The binder covers a largely helical face of thrombopoietin from Percomorphaceae, a group of fishes. The surface mixes hydrophobic patches with polar and charged side chains, and takes in a loop near the start of the chain. The binder is a 63-residue minibinder with three helices.

Target sequence: MALSRLLLLCMVASEVWDAETKPIDFVCNRAARRAMNVVAELESALSECSGLMTLSSPIQLPCPELHIASWESKSHQEQRGDIVASLKLLIEGVKVLKVLNLPTCGSSLLQRLEHNISNYMLIVTHLQLSGPVVSPSLSCVPRFTNSASTFLLKYNQLLIGKLERFMINLEDRCTAQ

Starting binder: MTEFEKAFRELAKYFLEKGNYFGFIFLFALWSALLDNGYDSPELEKIYDEAYEEFLKRLEESQ

Co-folded model of the target and the binder:
């Protein structure tokens, strides 16, 4: 499990000594994108943290479902708006979870999860995109869950669906260097 | 604070001064891998949190 993650870290490490990087450089580096997706590790940590499995307060879920024809008809600014709205919901959900009375394993997991979501938010919000800016808005009526595993499932669906498609569509802006 | 934690702090400062997005991704991935292998250091978390917040401030001020 950790061995493949170490290999990804080594690949990313060879590139971090450059003094200046831009958000587009993350988009153009598939090894970095794979290294940042730690949901499998978070799911493993959740399975070993029984006090977090069922939540005493419901939290809102994002709208991760990808409908290709509808998605491809959106501008990059519209796609970013949808993704940012979903990431904001996820961050607020983690903040709600952190207020609950949690075991130590839950506190560590939630801190790692919050940073993971925030790193994606940082990249997406600072990408330079052409065309009119679109305010973040959700593409669905949010549903609720009392399940931390459902929360992680929906988070991963967003990462591997809308977010990954969005980044792949921007790869044509990557220069061969 | 351990020597490793001191080194982590100096690396975070270096990436912060350079505005290095990949550097912060590397620090997160490293911290996450350490947690997954049982090295739970509140000091590393604090170092990362403080550097990340300062990084965000500098990005917003440069806009």
């Amino acid at each position: 499990m950790a061995l493949s993650r170490l290999l990804l870290l080594c690949m990313v490490a060879s590139e971090v000594w450059d003094a200046e990087t831009k958000p587009i450089d993350f988009v153009c580096n598939r090894a970095a994108r794979r290294a940042m997706n730690v949901v499998a590790e978070l799911e493993s940590a959740l399975s070993e943290c029984s006090g977090l499995m069922t939540l005493s307060s419901p939290i809102q879920l994002p709208c991760p479902e990808l409908h290709i024809a509808s998605w491809e008809s959106k501008s990059h600014q519209e796609q970013r708006g949808d993704i940012v709205a979903s990431l904001k919901l996820l961050i607020e959900g983690v903040k709600v979870l952190k207020v609950l009375n949690l075991p130590t394993c839950g506190s560590s997991l939630l801190q790692r999860l919050e940073h993971n979501i925030s790193n994606y938010m940082l990249i997406v919000t600072h990408l330079q995109l052409s065309g009119p800016v679109v305010s973040p808005s959700l593409s669905c009526v949010p549903r609720f869950t009392n399940s931390a595993s459902t929360f992680l499932l929906k988070y991963n669906q967003l990462l591997i669906g809308k977010l990954e498609r969005f980044m792949i569509n921007l790869e044509d802006r990557c220069t061969a260097q | 604070m351990t020597e490793f934690e001191k080194a982590f702090r100096e690396l975070a400062k270096y990436f912060l001064e350079k505005g290095n997005y990949f550097g912060f991704i590397f620090l997160f991935a490293l911290w996450s891998a350490l947690l997954d292998n049982g090295y739970d250091s509140p000091e590393l978390e604090k170092i990362y949190d403080e550097a990340y917040e300062e990084f965000l401030k500098r990005l917003e001020e440069s806009q």

All structures and outcomes here are computational predictions, and none has been measured. Each round alters the baseline, the best design so far, and is ranked against it for predicted binding.

## Round 1: L59H

Q: What does L59H do, near the end of the binder's third helix?

A: The design ranks about the same, so the baseline stays. Leucine only grazes target L122 and H126, while histidine rests against H126 alone. This position at the rim seems to tolerate either.

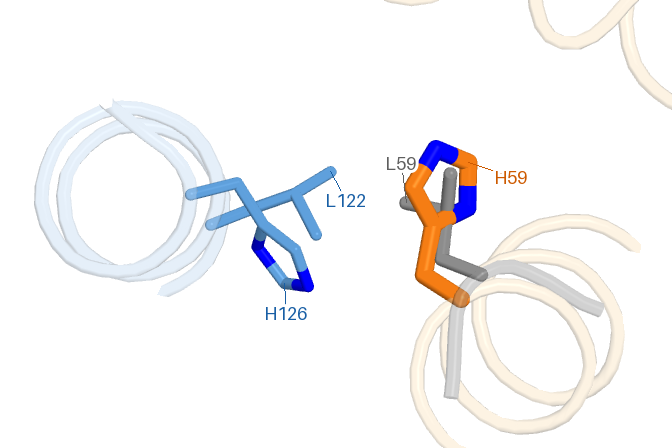
L59H beside target L122 and H126, with the old side chain gray, the new one orange and target residues blue. In every panel, a dashed line is a polar contact in that particular model; only those that persist from model to model count as bonds in the text.

## Round 2: F22A and Q63F

Q: How do F22A, early in the binder's second helix, and Q63F, at its tail, fare together?

A: The ranking hardly moves, and neither is kept. Alanine gives up phenylalanine's contacts with target E15, D25, F26 and N29, but retains V16 and T21, including a backbone hydrogen bond to T21. Residue 63 merely brushes target H126 in either form. The ring at 22 may contribute less than its reach suggests.

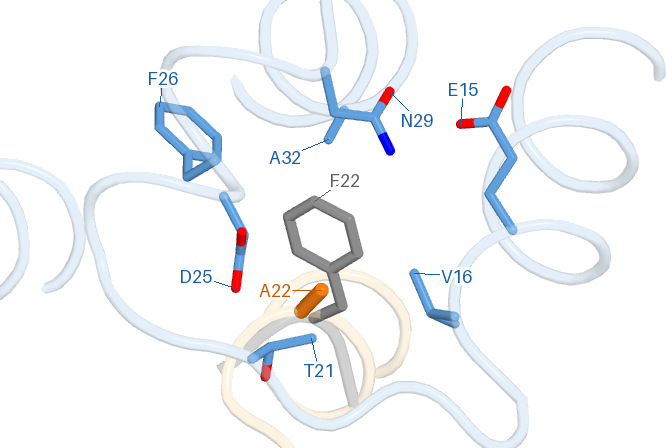
F22A with target E15, V16, T21, D25, F26 and N29.

## Round 3: F28Y and D49T

Q: What follows from F28Y in the binder's second helix and D49T in its third?

A: This pair ranks far better and becomes the baseline. Tyrosine keeps the ring's contacts with target V38, R112, H115 and N116, adds M36, and hydrogen-bonds to the R112 backbone, presumably through its hydroxyl. Threonine loses aspartate's bond to target Q111, but still bonds to H115 and now sits against it too. Both plausibly suit a partly polar surface, and the credit cannot be divided.

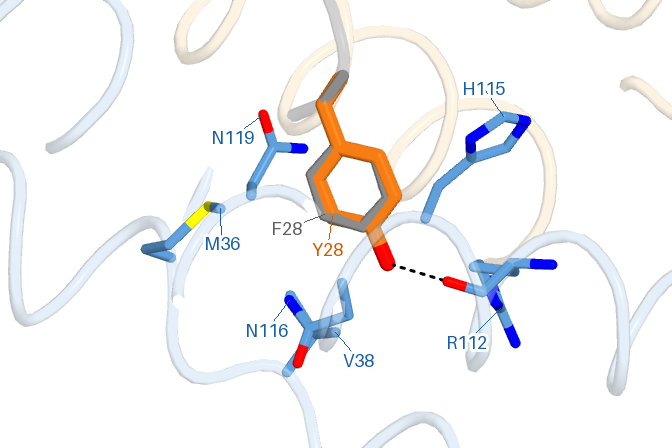
F28Y among target M36, V38, R112, H115, N116 and N119.

## Round 4: L11K

Q: What happens with L11K in the binder's first helix?

A: It ranks worse and is dropped. Lysine touches target W17 as leucine does, and adds a bond to its backbone and a salt bridge with D18. However, binder N20 and F22 lose hydrogen bonds to target V16 and T21, respectively. The new polar contacts may come at the cost of the neighboring fit.

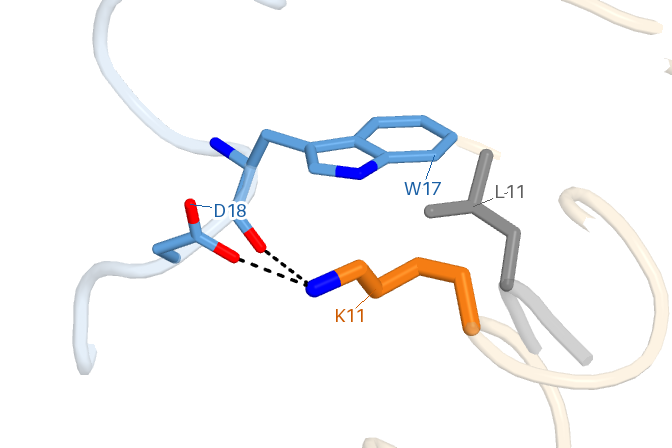
L11K next to target W17 and D18.

## Round 5: N20D

Q: How does N20D play out in the loop between the binder's first two helices?

A: The result ranks far worse and is discarded. Asparagine hydrogen-bonds to target T21 and the V16 backbone, whereas the aspartate variant has no reliably predicted placement. Aspartate is similar in size, but lacks a side-chain hydrogen-bond donor and brings negative charge to an already acidic stretch of target. Either could explain the drop.

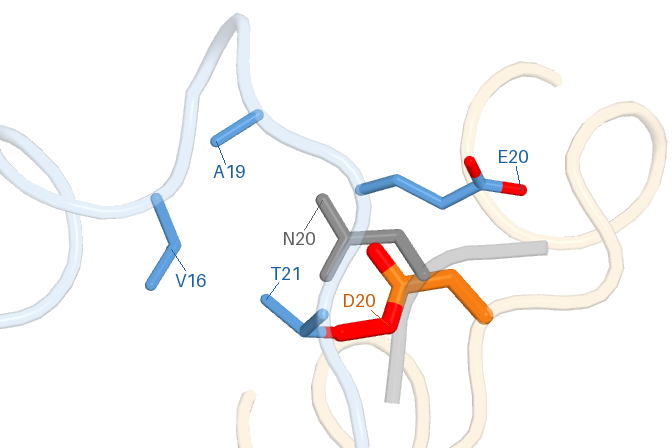
N20D near target V16, A19, E20 and T21.

## Round 6: I25V

Q: Where does I25V, in the binder's second helix, leave the design?

A: It ranks better and is carried forward. Valine keeps isoleucine's hydrophobic partners, target F26, M36 and I123, and also meets N119. Being one carbon smaller, it may let the helix settle more comfortably into this patch.

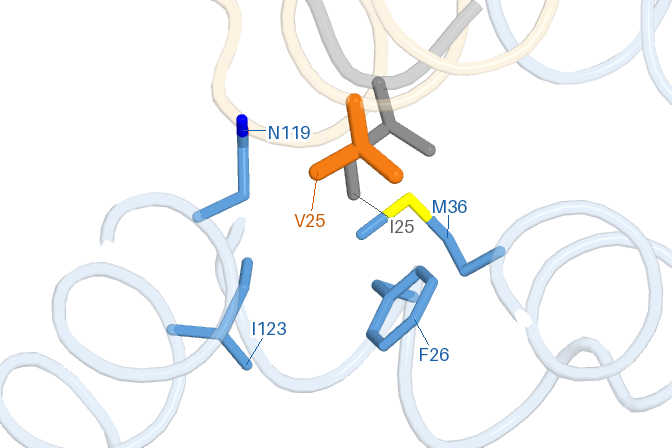
I25V with target F26, M36, N119 and I123.

## Round 7: L35I

Q: What comes of L35I, late in the binder's second helix?

A: Isoleucine ranks better and joins the baseline. Both side chains lie against target R112, so the local contacts do not explain the gain. Elsewhere, binder W31 and E45 pick up target Q111, while contacts with target L6 disappear.

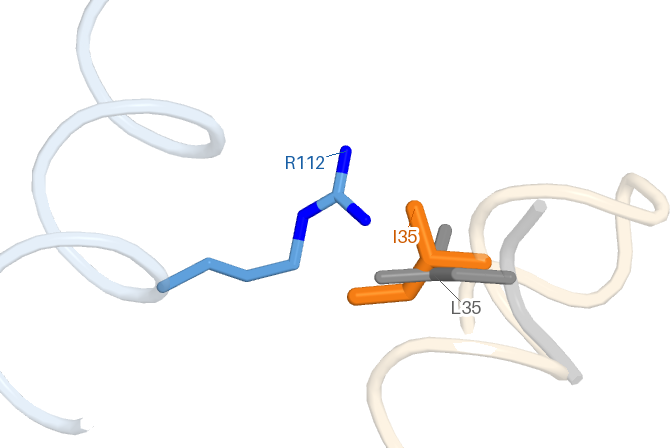
L35I beside target R112.

## Round 8: F26N

Q: What is the effect of F26N in the binder's second helix?

A: The variant ranks far worse, and phenylalanine stays. Its ring covers target L9, V12 and A13, while asparagine reaches only V12. A small polar amide is probably a poor cover for this hydrophobic strip.

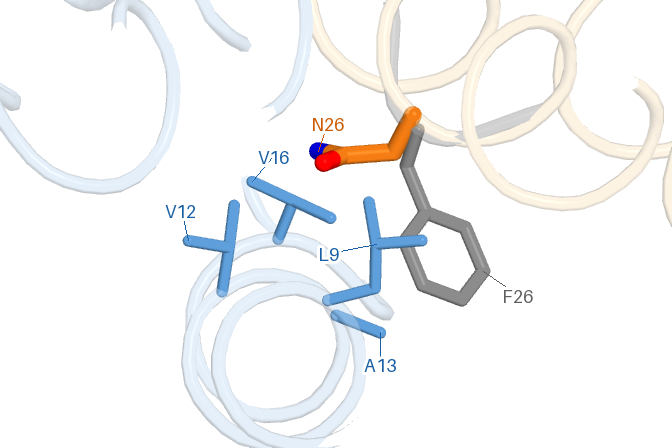
Binder change F26N with target L9, V12, A13 and V16.

## Round 9: S32Q

Q: How does S32Q, midway along the binder's second helix, compare?

A: It ranks level with the baseline and is not adopted. Serine bonds to target R112 through both backbone and side chain. Glutamine keeps a side-chain bond and reaches target V38, but binder D36 trades its salt bridge with target R112 for one with R5. Gains and losses may cancel.

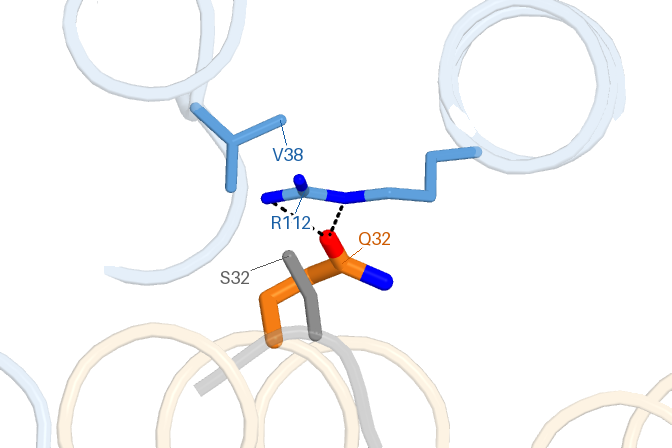
S32Q with target V38 and R112.

## Round 10: F15M

Q: What does F15M bring to the binder's first helix?

A: A design that ranks worse, so it is set aside. Phenylalanine contacts target V16 and W17, and methionine holds only V16. A flexible chain seems an incomplete substitute for a flat ring beside the tryptophan.

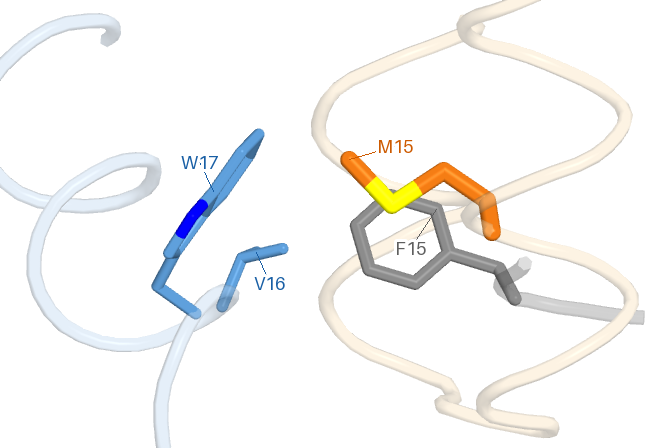
F15M beside target V16 and W17.

## Round 11: F22L and V25Y

Q: What happens when F22L and V25Y arrive together in the binder's second helix?

A: They rank worse, and both are dropped. Leucine keeps target F26 and meets T21 and D25, but lets go of V12, E15, V16, N29 and A32. Tyrosine adds target N119 and I123 to valine's F26 and M36, while binder Y52 loses contact with N119. Crowding at 25 would fit round 6, though neither change is isolated.

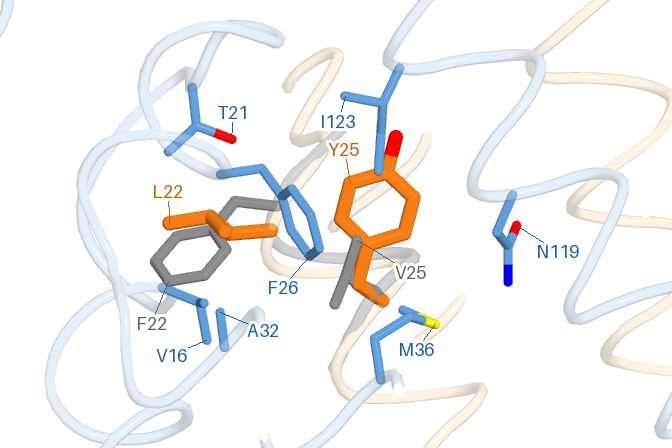
F22L and V25Y among target V16, T21, F26, M36, N119 and I123.

## Round 12: Y28Q

Q: How does the binder's second helix respond to Y28Q?

A: Glutamine ranks far worse, so tyrosine remains. The amide keeps a bond to the target R112 backbone and adds bonds to N116 and N119, but loses the ring's packing against M36, V38 and R112. Extra hydrogen bonds apparently cannot replace that aromatic surface.

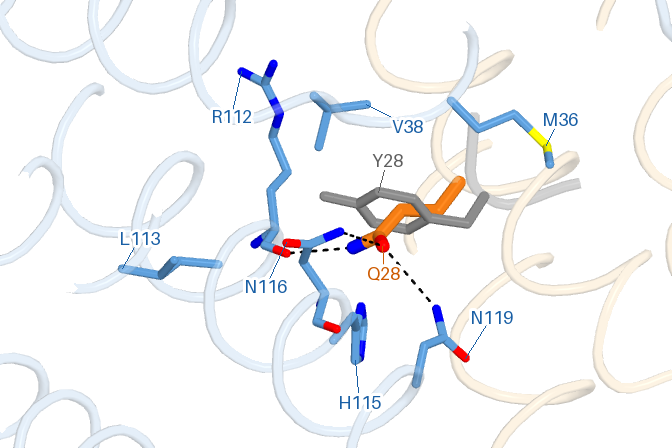
Y28Q among target M36, V38, R112, H115, N116 and N119.

## Round 13: Y14H

Q: Where does Y14H, in the binder's first helix, land?

A: It ranks worse, leaving the baseline in place. Tyrosine leans against target W17, while histidine hydrogen-bonds to that residue's backbone instead. Covering the tryptophan seems to be worth more than the bond.

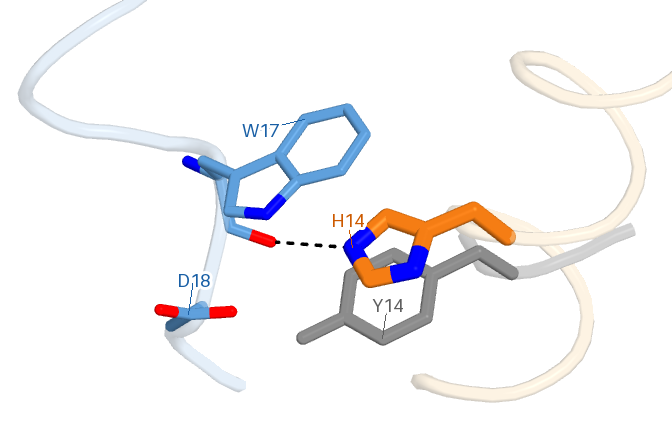
Y14H near target W17 and D18.

## Round 14: Y21I and A29I

Q: What do Y21I and A29I do in the binder's second helix?

A: Together they rank better, and both enter the baseline. Isoleucine 21 leaves target K22 and P23, keeps L122 and H126, and gains I123. Isoleucine 29 extends alanine's contact with target A35 to M36. Both put branched hydrocarbon against hydrophobic neighbors, and either or both could be responsible.

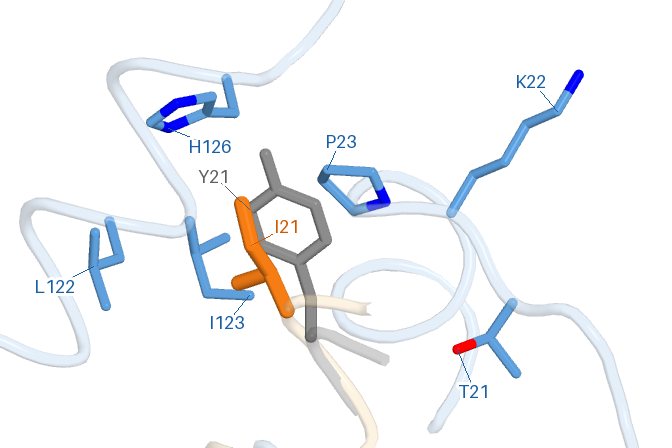
Y21I with target T21, K22, P23, L122, I123 and H126.

## Round 15: W31E and I35N

Q: How do W31E and I35N, a turn apart in the binder's second helix, turn out?

A: The pair ranks far worse and is abandoned. In the baseline, tryptophan lies against target R112 and H115, and isoleucine against R112. The variant cannot be placed with confidence, so its contacts are unknown. Glutamate might seem a natural partner for arginine, but the two changes remove nonpolar surface that probably supports the interface or the binder's fold.

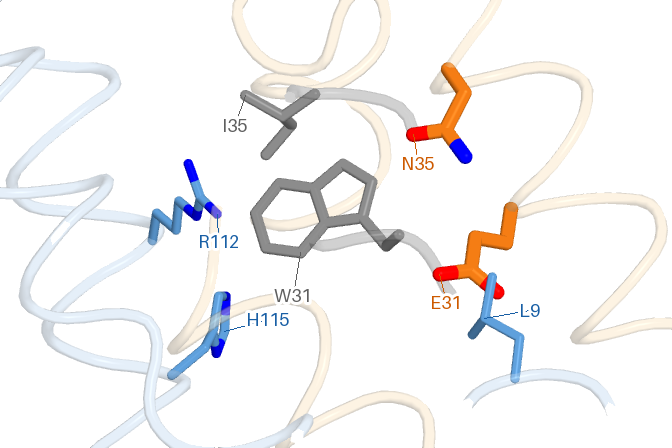
W31E and I35N laid onto the baseline's pose, with target L9, R112 and H115.

## Round 16: S32N and Y52H

Q: What results from S32N in the binder's second helix and Y52H in its third?

A: There is no real shift in rank, and neither is retained. Asparagine still bonds to target R112, though the backbone bond goes. Histidine keeps tyrosine's contact with target H115, loses L122, and bonds to S118 where tyrosine rests against it. As a pair, these polar alternatives appear tolerable.

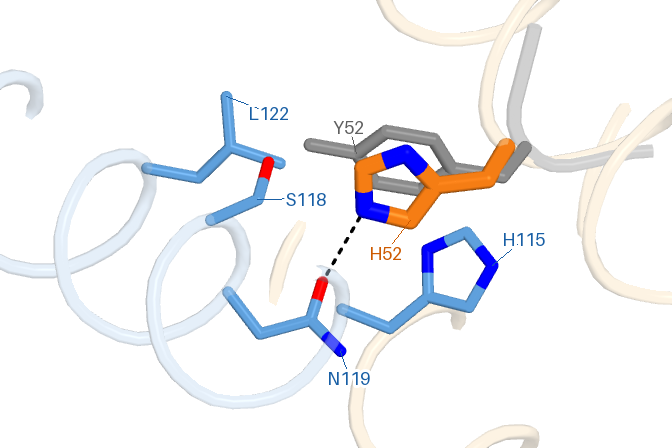
Y52H with target H115, S118, N119 and L122.

## Round 17: F15I and A33L

Q: What about F15I in the binder's first helix, with A33L in its second?

A: This combination ranks worse and is not kept. Isoleucine has no consistent target contact, where phenylalanine has V16 and W17. Leucine reaches target M1 and R5, where alanine only skims L9. Losing the ring at 15 fits round 10, but A33L may share the blame.

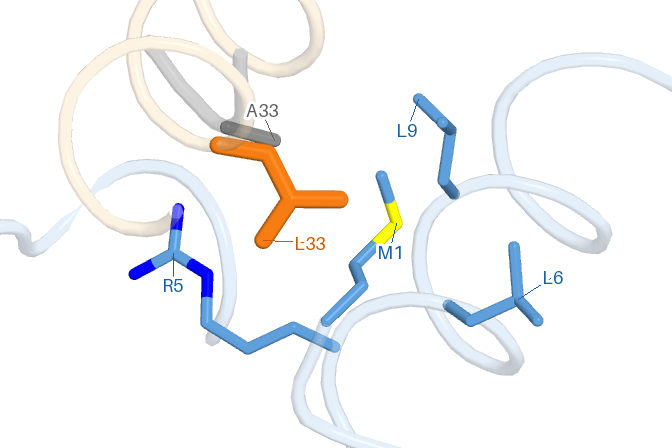
A33L near target M1, R5, L6 and L9.

## Round 18: I29G and L30V

Q: How do the adjacent changes I29G and L30V fare in the binder's second helix?

A: They rank worse, so the baseline stands. Glycine loses isoleucine's fit against target A35 and M36, and hardly reaches L9 or M36. Residue 30 only grazes target L9 either way. Glycine may leave a gap and loosen the helix, although valine's part is not separated.

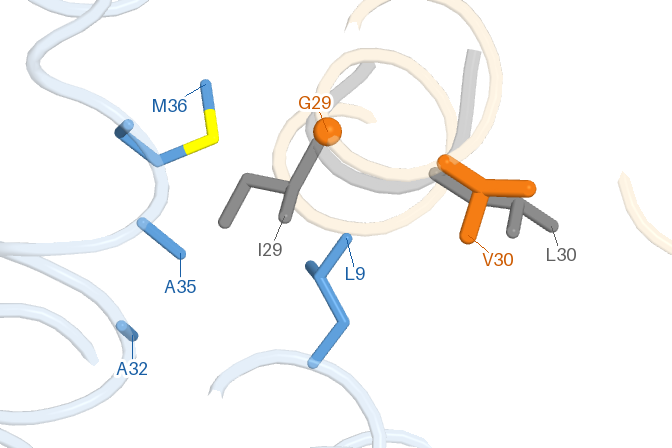
I29G and L30V with target L9, A32, A35 and M36.

## Round 19: F22V

Q: What does F22V do near the start of the binder's second helix?

A: Valine ranks better and is adopted. Phenylalanine spreads across target V12, E15, V16, T21, D25, F26, N29 and A32, while valine touches just T21 and K22. Elsewhere, binder Y28 regains packing against target R112, and binder E45 bonds to target S108. Shedding the ring may ease the overall fit, but size alone is no rule, given the paired trials of alanine and leucine here.

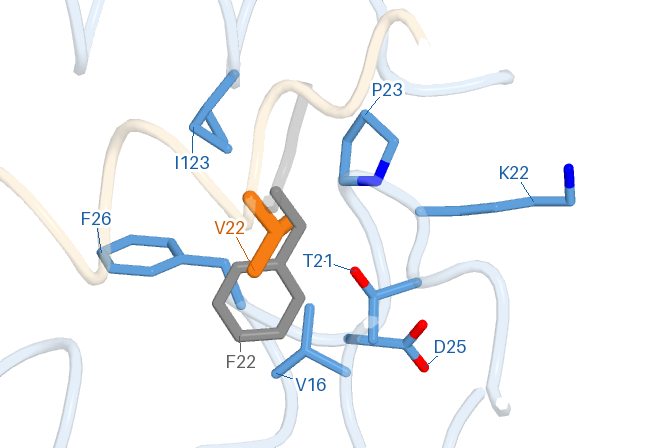
F22V with target V16, T21, K22, P23, D25, F26 and I123.

## What the target wants

The best design overall comes from round 19. It carries Y21I, F22V, I25V, F28Y, A29I, L35I and D49T, ranks far better than the start, and has a confidently predicted interface.

Final binder: MTEFEKAFRELAKYFLEKGNIVGFVFLYILWSALIDNGYDSPELEKIYTEAYEEFLKRLEESQ

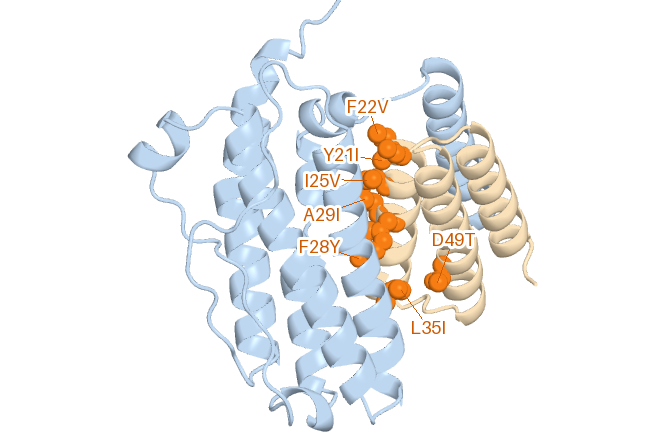
The whole final complex, with the target pale blue, the binder pale orange and side chains that differ from the start as orange spheres.

The predictions favor an interface carried by the binder's second helix. Binder position 28 wants an aromatic ring, with tyrosine fitting among target M36, R112, H115 and N116. Compact, branched hydrophobic residues suit binder positions 21, 25 and 29, facing target F26, A35, M36, L122 and I123, and valine suits 22 beside the target loop. Binder W31 and I35 cover target R112, while position 32 accepts several polar side chains that bond to it.

In the binder's third helix, the favored design sets Y48, T49 and Y52 against target H115, S118 and N119, with F55, L56 and L59 on target L122. The evidence for individual side chains is thinner here.

The predictions also favor keeping binder N20, which bonds to target T21, along with L11, Y14, F15 and F26. Those last four are not among the final design's main contacts, yet each ranks above its tested replacements. They argue against aspartate at 20, polar replacements at 26 or 28 or at 31 and 35 together, and, less certainly, tyrosine at 25 or glycine at 29. On this surface, a well-fitted nonpolar side chain is generally predicted to serve better than one swapped in for an extra polar contact.